The target is pEK499-p136, a HEPN domain-containing protein from Alphaproteobacteria, and the sequence used here may be just one of its domains. Its binding site is a largely hydrophobic surface of helices and short strands, bordered by charged side chains.

Target sequence: MGQIQEHAAEYETVRRLAEMLTSTKEDYKATESYALFTTIVCWVVQRARTPANQNGPDDVQAREVGIALQAARIIDAPWLVQELPEMTAFDFFTSIRNSVAHGDGRQIRPLNENGFLTGQIVPVAGRRLRLRRADMNRLGCALATLFCETMAAYEQEGDLQSAAEQFEAAEAMP

Starting sequence of the 82-residue minibinder: DDDDDGRRRRRNRRALIQLLALLLTLVFFEVFPESVSKKDVEDLIKINKDLIKENGDNKKIVKQLKALIKKAKKLLKEIEKQ

Co-folded model of the target and the binder:
Amino acid sequence: MGQIQEHAAEYETVRRLAEMLTSTKEDYKATESYALFTTIVCWVVQRARTPANQNGPDDVQAREVGIALQAARIIDAPWLVQELPEMTAFDFFTSIRNSVAHGDGRQIRPLNENGFLTGQIVPVAGRRLRLRRADMNRLGCALATLFCETMAAYEQEGDLQSAAEQFEAAEAMP
Amino acid sequence: DDDDDGRRRRRNRRALIQLLALLLTLVFFEVFPESVSKKDVEDLIKINKDLIKENGDNKKIVKQLKALIKKAKKLLKEIEKQ
């Protein structure tokens, strides 16, 4: 139920945040999706930076999350081109975490459409990206799934069908 | 004959992590389609096909990689309409 063993605390926390995000209904505000999304981002990015000389519980898995995030390429860069602009998923989410932490004029701003808050404008690598509520839900759940499945892979083989279903569930949310 | 449970588990784990990275990449392509070229999606499909060849004896991984290719081909058709 709500009990979490200490060694599983990170896995369960991120998994529960992703469940909240996928449970978000149409009447939830973009602010709620933003809060959940940024919490997942800050948690996962910091854990993925676990130093190479640290060997406590789950530290190997946490570093594997970072490797996976560096392997995922995004925005304005060919996925496989040798001259990549060096924008990886790791760079993308790190930029968001840094913007959340700074609190200055370069951080995330509300996206206002016809008087309604519909998402956030996210500063990434010199661009201002429009992340609507659905985009934050999809990206947040995808990041959480990658984290949780990577962590689980060292204790048990991950359920590949379940991982794909989690990505598809986030995709189906309006 | 050198295959054991440990070597097989490590191989499956690497394939899972690679699949997760590719799934995340596809999500980025779908969220930011304006930044994605036809070549980007074609390269993603090729990587998936190469992984299927490398993991042909693991039916669960192959099923997921084929599902990813199907989604990527759908995205490719949308890009070609642009």
């Amino acid at each position: 139920m709500g009990q979490i063993q200490e060694h599983a605390a990170e896995y369960e926390t991120v998994r529960r945040l992703a469940e909240m995000l996928t449970s978000t209904k149409e009447d939830y505000k973009a602010t709620e999706s933003y809060a959940l999304f940024t919490t997942i981002v800050c948690w996962v990015v910091q854990r993925a930076r676990t130093p190479a000389n640290q060997n406590g519980p789950d530290d190997v898995q946490a570093r594997e999350v970072g490797i996976a995030l560096q392997a995922a390429r995004i925005i304005d860069a060919p996925w496989l081109v040798q001259e990549l602009p060096e924008m990886t998923a790791f760079d993308f989410f790190t930029s968001i975490r840094n913007s959340v932490a700074h609190g200055d004029g370069r951080q995330i701003r509300p996206l206002n459409e016809n008087g309604f808050l519909t998402g956030q404008i996210v500063p990434v690598a010199g661009r201002r990206l429009r992340l609507r509520r659905a985009d934050m839900n999809r990206l947040g759940c995808a990041l959480a799934t990658l984290f949780c499945e990577t962590m689980a892979a060292y204790e048990q083989e991950g359920d590949l069908q379940s991982a794909a279903e989690q990505f598809e569930a986030a995709e189906a949310m309006p | 004959d050198d295959d054991d449970d440990g070597r097989r588990r490590r191989r499956n784990r690497r394939a899972l992590i690679q699949l997760l990275a590719l799934l995340l990449t596809l999500v980025f392509f779908e969220v930011f389609p304006e930044s994605v070229s036809k070549k980007d999606v074609e390269d993603l499909i090729k990587i998936n096909k190469d992984l299927i060849k490398e993991n042909g004896d693991n039916k669960k991984i192959v099923k997921q990689l084929k599902a990813l290719i199907k989604k990527a081909k759908k995205l490719l058709k949308e890009i070609e309409k642009q």

All structures and binding effects described here come from computation, not experiment. The binder has three helices and presents mainly the first to the target. Each variant makes several replacements in the binder and is compared with the parent sequence, the best design up to that point.

The predicted binding outcome for Leu19Ile + Phe32Ser, with the starting parent as the point of comparison, is a large loss. Binder Phe32, in the loop after helix 1, rests against target Phe92, Leu129, Leu131 and Leu139, whereas Leu19 only grazes target Leu160. The variant cannot be placed reliably on the target. A small, polar serine probably leaves that hydrophobic patch uncovered, although the two replacements are not tested separately.

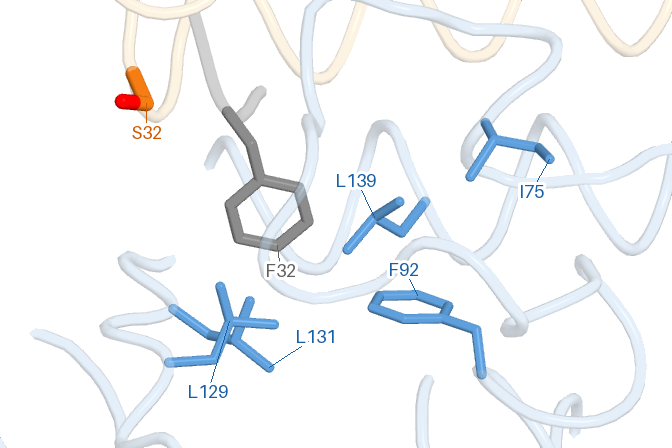
Phe32Ser near target Phe92, Leu129, Leu131 and Leu139, with the old side chain gray, the new one orange and target residues blue. Throughout, dashed lines are the polar contacts of just the one model drawn; a bond that most other predictions lack is treated as absent in the text.

Versus the parent sequence, Leu23Val + Phe32Lys + Asp43Gly + Lys63Leu is predicted to bind far worse. No dependable complex emerges. Lysine would bring a charge to the hydrophobic patch of Phe32, and valine shortens a side chain that reached target Phe167. Asp43 and Lys63 make little or no contact, though glycine could loosen helix 2.

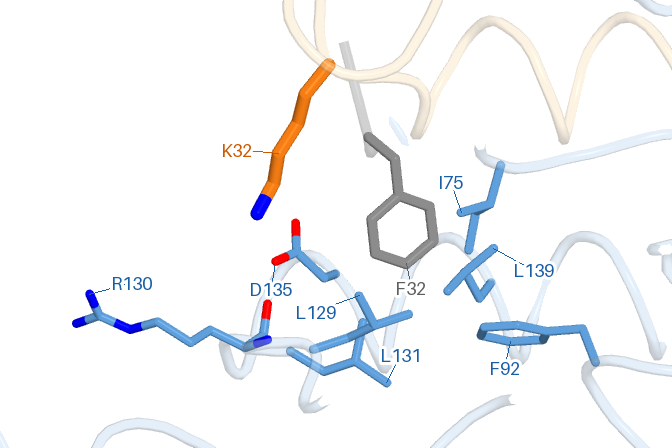
Phe32Lys, overlaid on the parent's pose, near target Phe92, Leu129, Leu131 and Asp135.

The Glu30Trp + Ile61Lys variant is predicted to show much weaker binding than the parent sequence. Binder Glu30 forms a salt bridge with target Arg138, and Ile61, in helix 3, leans on target Leu160. Tryptophan cannot supply the negative charge, and lysine is a poor partner for leucine. Either could explain why the binding mode becomes uncertain.

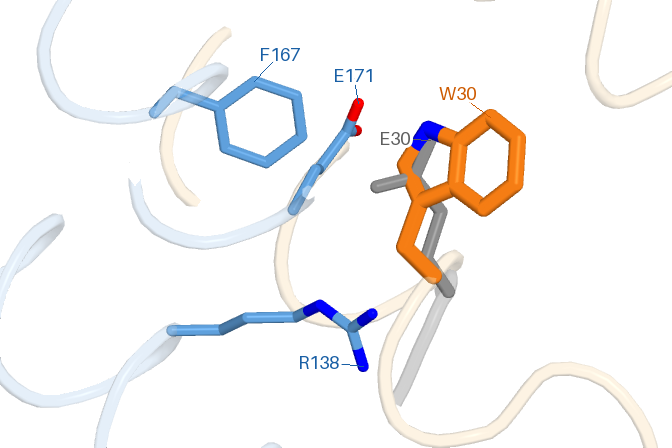
Glu30Trp with target Arg138, Phe167 and Glu171.

Following Val31Ile + Asp43Asn, this binder is expected to bind the target more weakly. Ile31 meets target Asp135 and Leu139 just as valine does, and position 43 stays clear of the target. Further along helix 1, however, Leu24 loses target Leu146 and Val27 loses target Ala142. The extra methyl group at 31 may prop the helix slightly away from the surface.

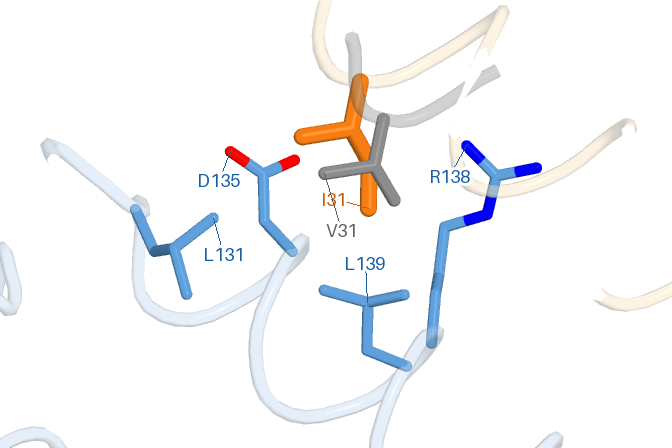
Val31Ile among target Leu131, Asp135, Arg138 and Leu139.

Once Phe29Trp + Glu30His + Phe32Met + Asp43Glu is introduced, the modelled interaction weakens sharply. The binder has no well-defined position. Histidine gives up the acidic partner of target Arg138, methionine swaps the ring at 32 for a flexible chain, and tryptophan adds bulk where Phe29 only brushes target Arg73. Their separate effects are unknown.

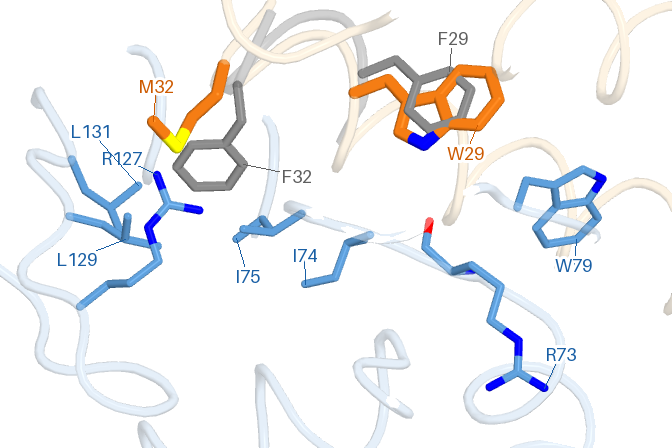
Phe32Met and Phe29Trp, overlaid on the parent's pose, near target Arg73, Ile75, Leu129 and Leu131.

Where Ile17Leu + Leu24Lys + Ile61Asp + Gln64Asp is made, predicted affinity drops steeply. Binder Leu24 sits among target Ala72, Ala89, Ala142 and Leu146, which offer nothing to offset a buried lysine charge. The aspartates replace side chains that cover target Leu160, and Ile17Leu reshapes a contact with target Glu64, Ala68 and Thr150. With no trustworthy structure for the variant, charge on hydrophobic surfaces is a plausible cause.

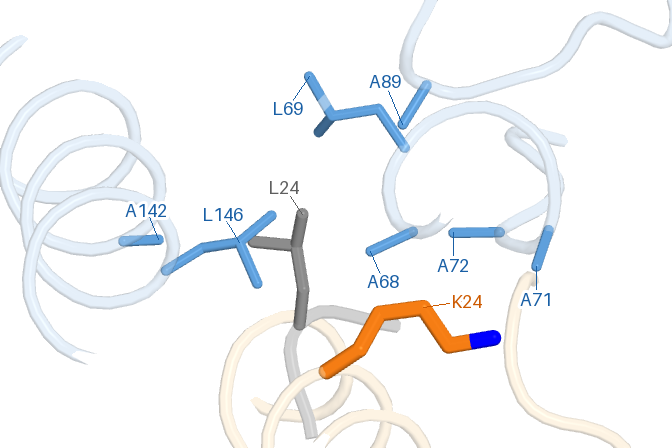
Leu24Lys amid target Ala72, Ala89, Ala142 and Leu146.

For Arg9Leu + Phe28Met + Phe32Trp + Asp40Phe, the computed outcome is a large loss against the parent sequence. Binder Phe28 fills a pocket of target Ile74, Ala89, Phe92, Phe93 and Leu139, while Arg9 and Asp40 make little or no contact. The new residues at 28 and 32 are still hydrophobic, yet no convincing complex forms, which suggests that shape matters too.

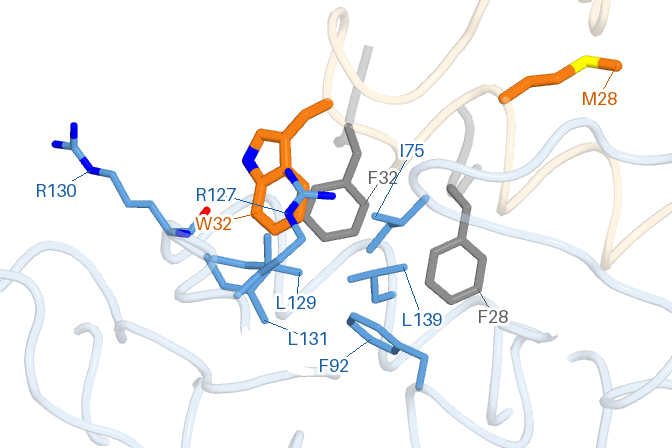
Phe28Met and Phe32Trp, overlaid on the parent's pose, near target Phe92, Leu129, Leu131 and Leu139.

Versus the parent sequence, Ser35Phe + Lys63Leu is predicted to bind about equally well. The loop serine only skims the target, while phenylalanine reaches target Trp79; Leu63 drops a faint contact with target Gln161. The binder shifts, bringing Leu24 to target Phe93 and Val27 to target Leu139 but taking Ile17 off target Thr150. These changes may cancel, and the starting design remains the parent.

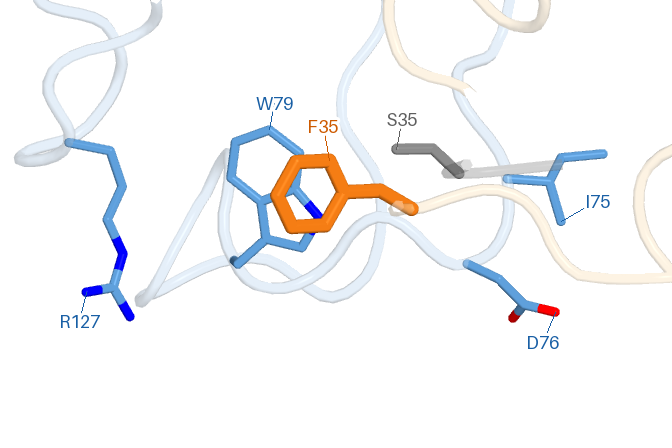
Ser35Phe beside target Ile75, Asp76, Trp79 and Arg127.

The Ile47Val + Gln64Arg variant is predicted to show stronger binding than the parent sequence. Binder Gln64 lies against target Leu160 and hydrogen bonds to target Gln161; the long, positive arginine instead forms a salt bridge with target Glu149. Position 47, in helix 2, engages the target with neither side chain. Binder Leu24 and Val27 gain target Phe93 and Leu139, but they also do so in the previous variant without net benefit, so the salt bridge is the likelier explanation. This variant becomes the parent.

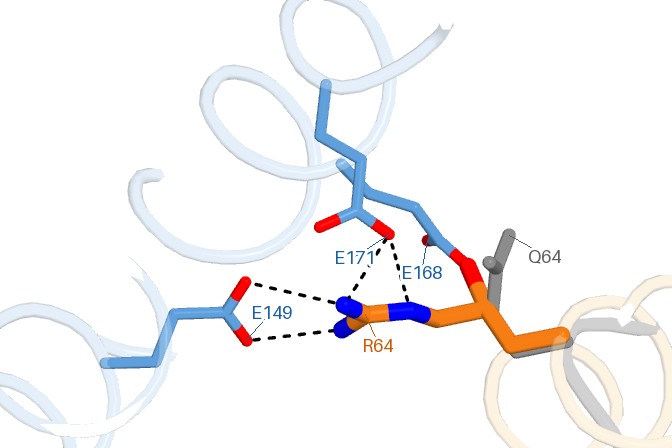
Gln64Arg, with the old binder overlaid on the new pose, near target Glu149, Glu168 and Glu171.

Following Phe32Pro + Glu34Leu, this binder is expected to bind much more weakly. In the parent, Phe32 touches target Trp79, Phe92, Leu129 and Leu131, while Glu34 has no lasting partner. Proline removes the aromatic ring and constrains the loop backbone, which may be why the variant finds no clear placement.

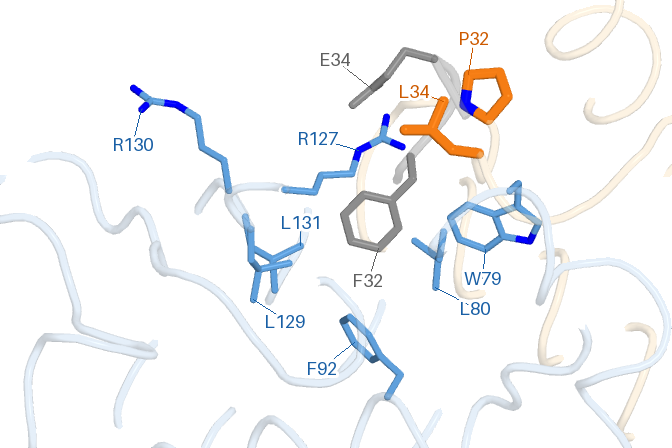
Phe32Pro and Glu34Leu, overlaid on the parent's pose, near target Trp79, Phe92, Leu129 and Leu131.

Once Asp5Glu + Val27Thr is introduced, the predicted interaction persists at about the same strength. Threonine has nearly the shape of valine and keeps its contacts with target Arg138, Leu139 and Ala142. Position 5 stays away from the target. The binder shifts and its Leu20 picks up target Thr145, but the parent is retained.

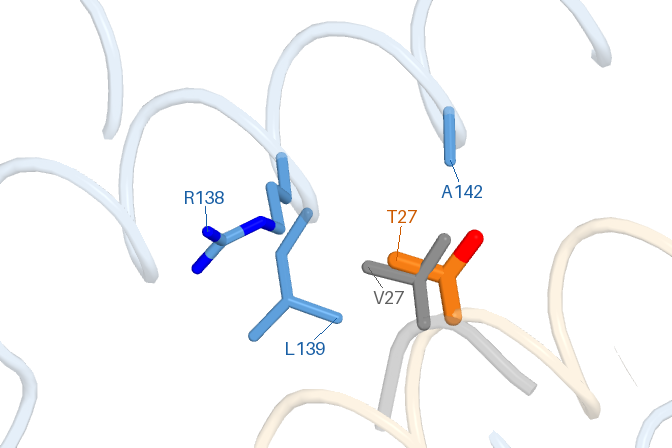
Val27Thr against target Arg138, Leu139 and Ala142.

Where Asp1Gly + Asp5Glu is made, computed affinity is essentially preserved. Both positions lie at the acidic N terminus and make no persistent contact before or after, so there is little to gain or lose. Neither replacement is kept.

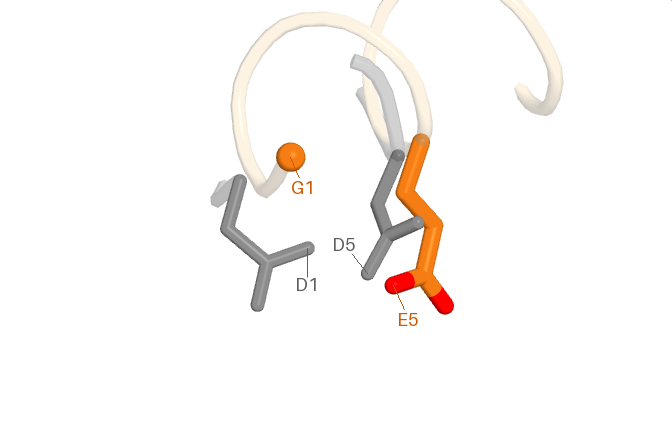
Asp1Gly and Asp5Glu, with the old binder overlaid on the new pose and no target residue near enough to draw.

The predicted outcome for Arg13Lys + Leu24Phe, relative to the parent sequence, is a large loss. Lys13 leaves target Ala153 and Tyr154 for a salt bridge with target Glu64. Phe24 keeps target Phe93 and Ala142, loses Ala89 and reaches Leu69, Leu143 and Leu146. These contacts look favorable and do not explain the result. The ring may crowd a space suited to leucine, or the arginine may be missed.

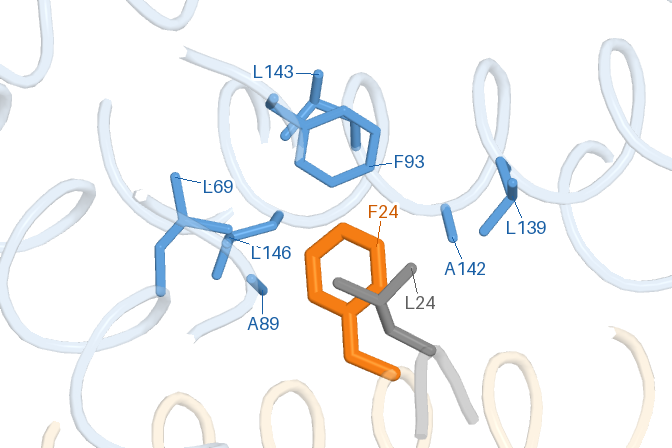
Leu24Phe among target Leu69, Phe93, Ala142, Leu143 and Leu146.

Versus the parent sequence, Leu23Gln + Glu34Asp + Asp40Ala + Val47Glu is predicted to bind better. Helix 2 now takes hold: Ala40 nestles against target Ile75, which aspartate only grazes, and Glu47 forms a salt bridge with target Arg73 where valine has no partner. Binder Ser37 also gains a hydrogen bond to target Asp76, perhaps helped by removal of the nearby negative charge at 40. Gln23 just reaches target Thr145, and position 34 remains free. No single replacement can be credited, and all four pass into the new parent.

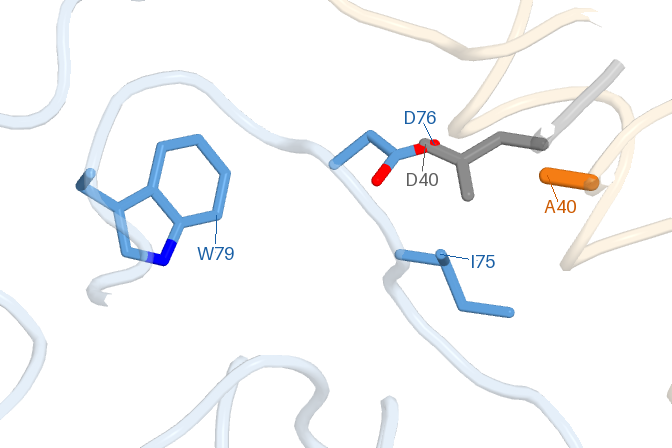
Asp40Ala beside target Ile75, Asp76 and Trp79.

The Arg9Met + Phe32Ile + Ala40Val + Glu47Arg variant is expected to show binding on par with the parent sequence. Ile32 keeps target Leu129 and trades Leu131 for Trp79, so an aromatic ring is apparently not essential here. Val40 touches target Ile75 and Asp76. Arg47 loses the salt bridge and puts a like charge near target Arg73, but hydrogen bonds to the backbone of target Ala71. Met9 lets go of target Glu157, and binder Arg13 and Leu24 lose target Tyr154 and Ala72. Gains may be masking losses, and the parent stays.

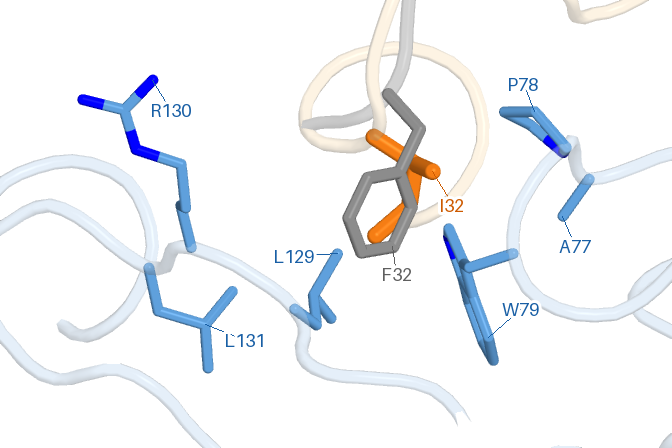
Phe32Ile near target Trp79, Leu129 and Leu131.

Following Val27Thr + Leu68Asn, this binder is expected to bind about as strongly as before. Thr27 again preserves the contacts with target Arg138, Leu139 and Ala142, and position 68, in helix 3, stays off the interface. Binder Ile17 and Ala21 lose target Ala68 and Ala72 at no evident cost. The variant is not carried forward.

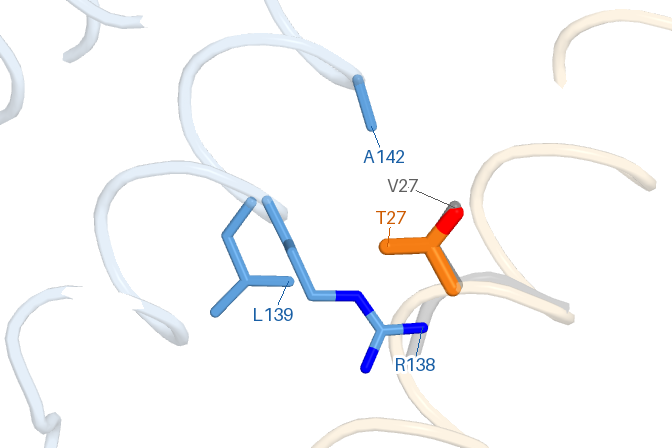
Val27Thr with target Arg138, Leu139 and Ala142.

Once Asp3Ser + Glu42Lys is introduced, the modelled interaction is largely unaltered. Neither the N-terminal position nor the one in helix 2 engages the target, which probably explains why even a charge reversal matters so little. The parent is unchanged.

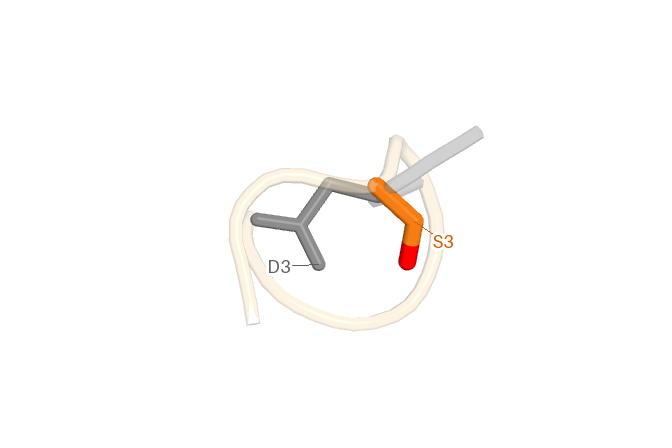
Asp3Ser, with no target residue close enough to show.

Where Thr25Ala + Val31Ile + Phe32Ser + Arg64Ala is made, predicted affinity falls sharply. Ser32 abandons target Leu129 and Leu131, and Ala64 gives up the salt bridge with target Glu149. Ile31 keeps the contacts of valine, and position 25 remains marginal. The binder shifts: Phe29 gains target Ile74, but Ile17 and Ala21 leave target Ala68, Ala71 and Ala72, and Lys71 approaches the like-charged target Arg138. Losing a hydrophobic contact and a salt bridge together probably accounts for much of the drop.

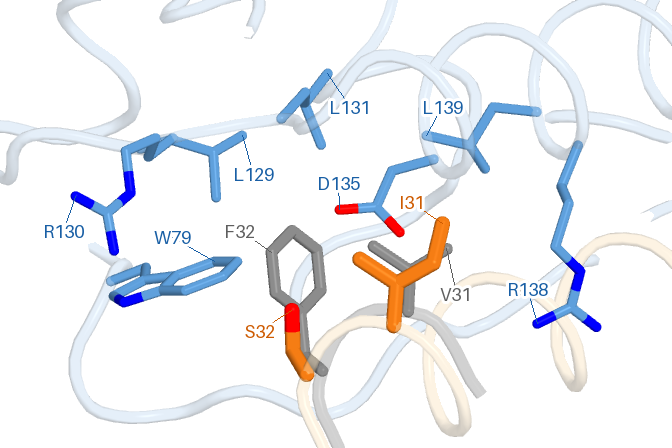
Val31Ile and Phe32Ser near target Leu129, Leu131, Asp135 and Leu139.

The best design overall differs from the start by Leu23Gln + Glu34Asp + Asp40Ala + Ile47Glu + Gln64Arg, with position 47 passing through valine. It is predicted to bind better than the starting design, and its interface is modelled with confidence.

Final sequence: DDDDDGRRRRRNRRALIQLLALQLTLVFFEVFPDSVSKKAVEDLIKENKDLIKENGDNKKIVKRLKALIKKAKKLLKEIEKQ

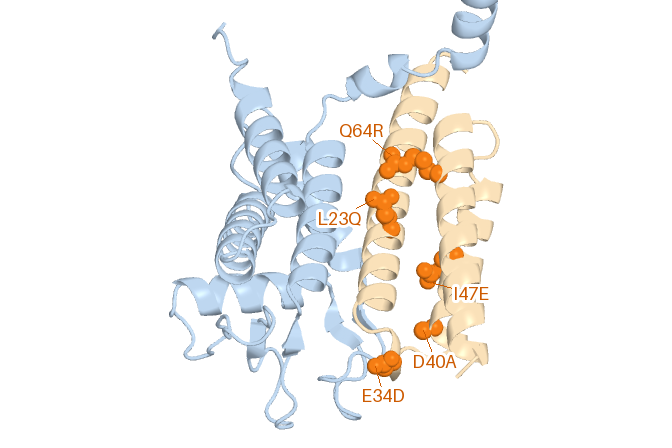
The final complex, with the target pale blue, the binder pale orange and side chains that differ from the start as orange spheres.

Against this target, the predictions favor a closely fitted hydrophobic face on binder helix 1: Ile17, Leu20, Ala21, Leu24, Val27, Phe28 and Val31. Leu24 and Phe28 occupy its center, against target Ala89 and Phe93. Position 27 accepts valine or the similarly shaped threonine, while valine is the safer choice at 31. Loop position 32 is best served by phenylalanine, or isoleucine in one combination, against target Leu129.

Around that core, the predictions favor complementary charges: binder Glu30 for target Arg138, Arg64 for target Glu149, and Glu47 for target Arg73, although the last can be traded away alongside other changes. A small nonpolar residue at 40 suits target Ile75, with binder Ser37 hydrogen bonding to target Asp76. The N-terminal positions tested appear to matter little.

Because replacements come in groups, the warnings are inferences. The predictions disfavor charge or extra bulk at 24, methionine at 28, loss of the acid at 30, charge at 61, and serine, lysine, proline, methionine or tryptophan at 32. They favor keeping the core's shape and adding matched contacts at its edges.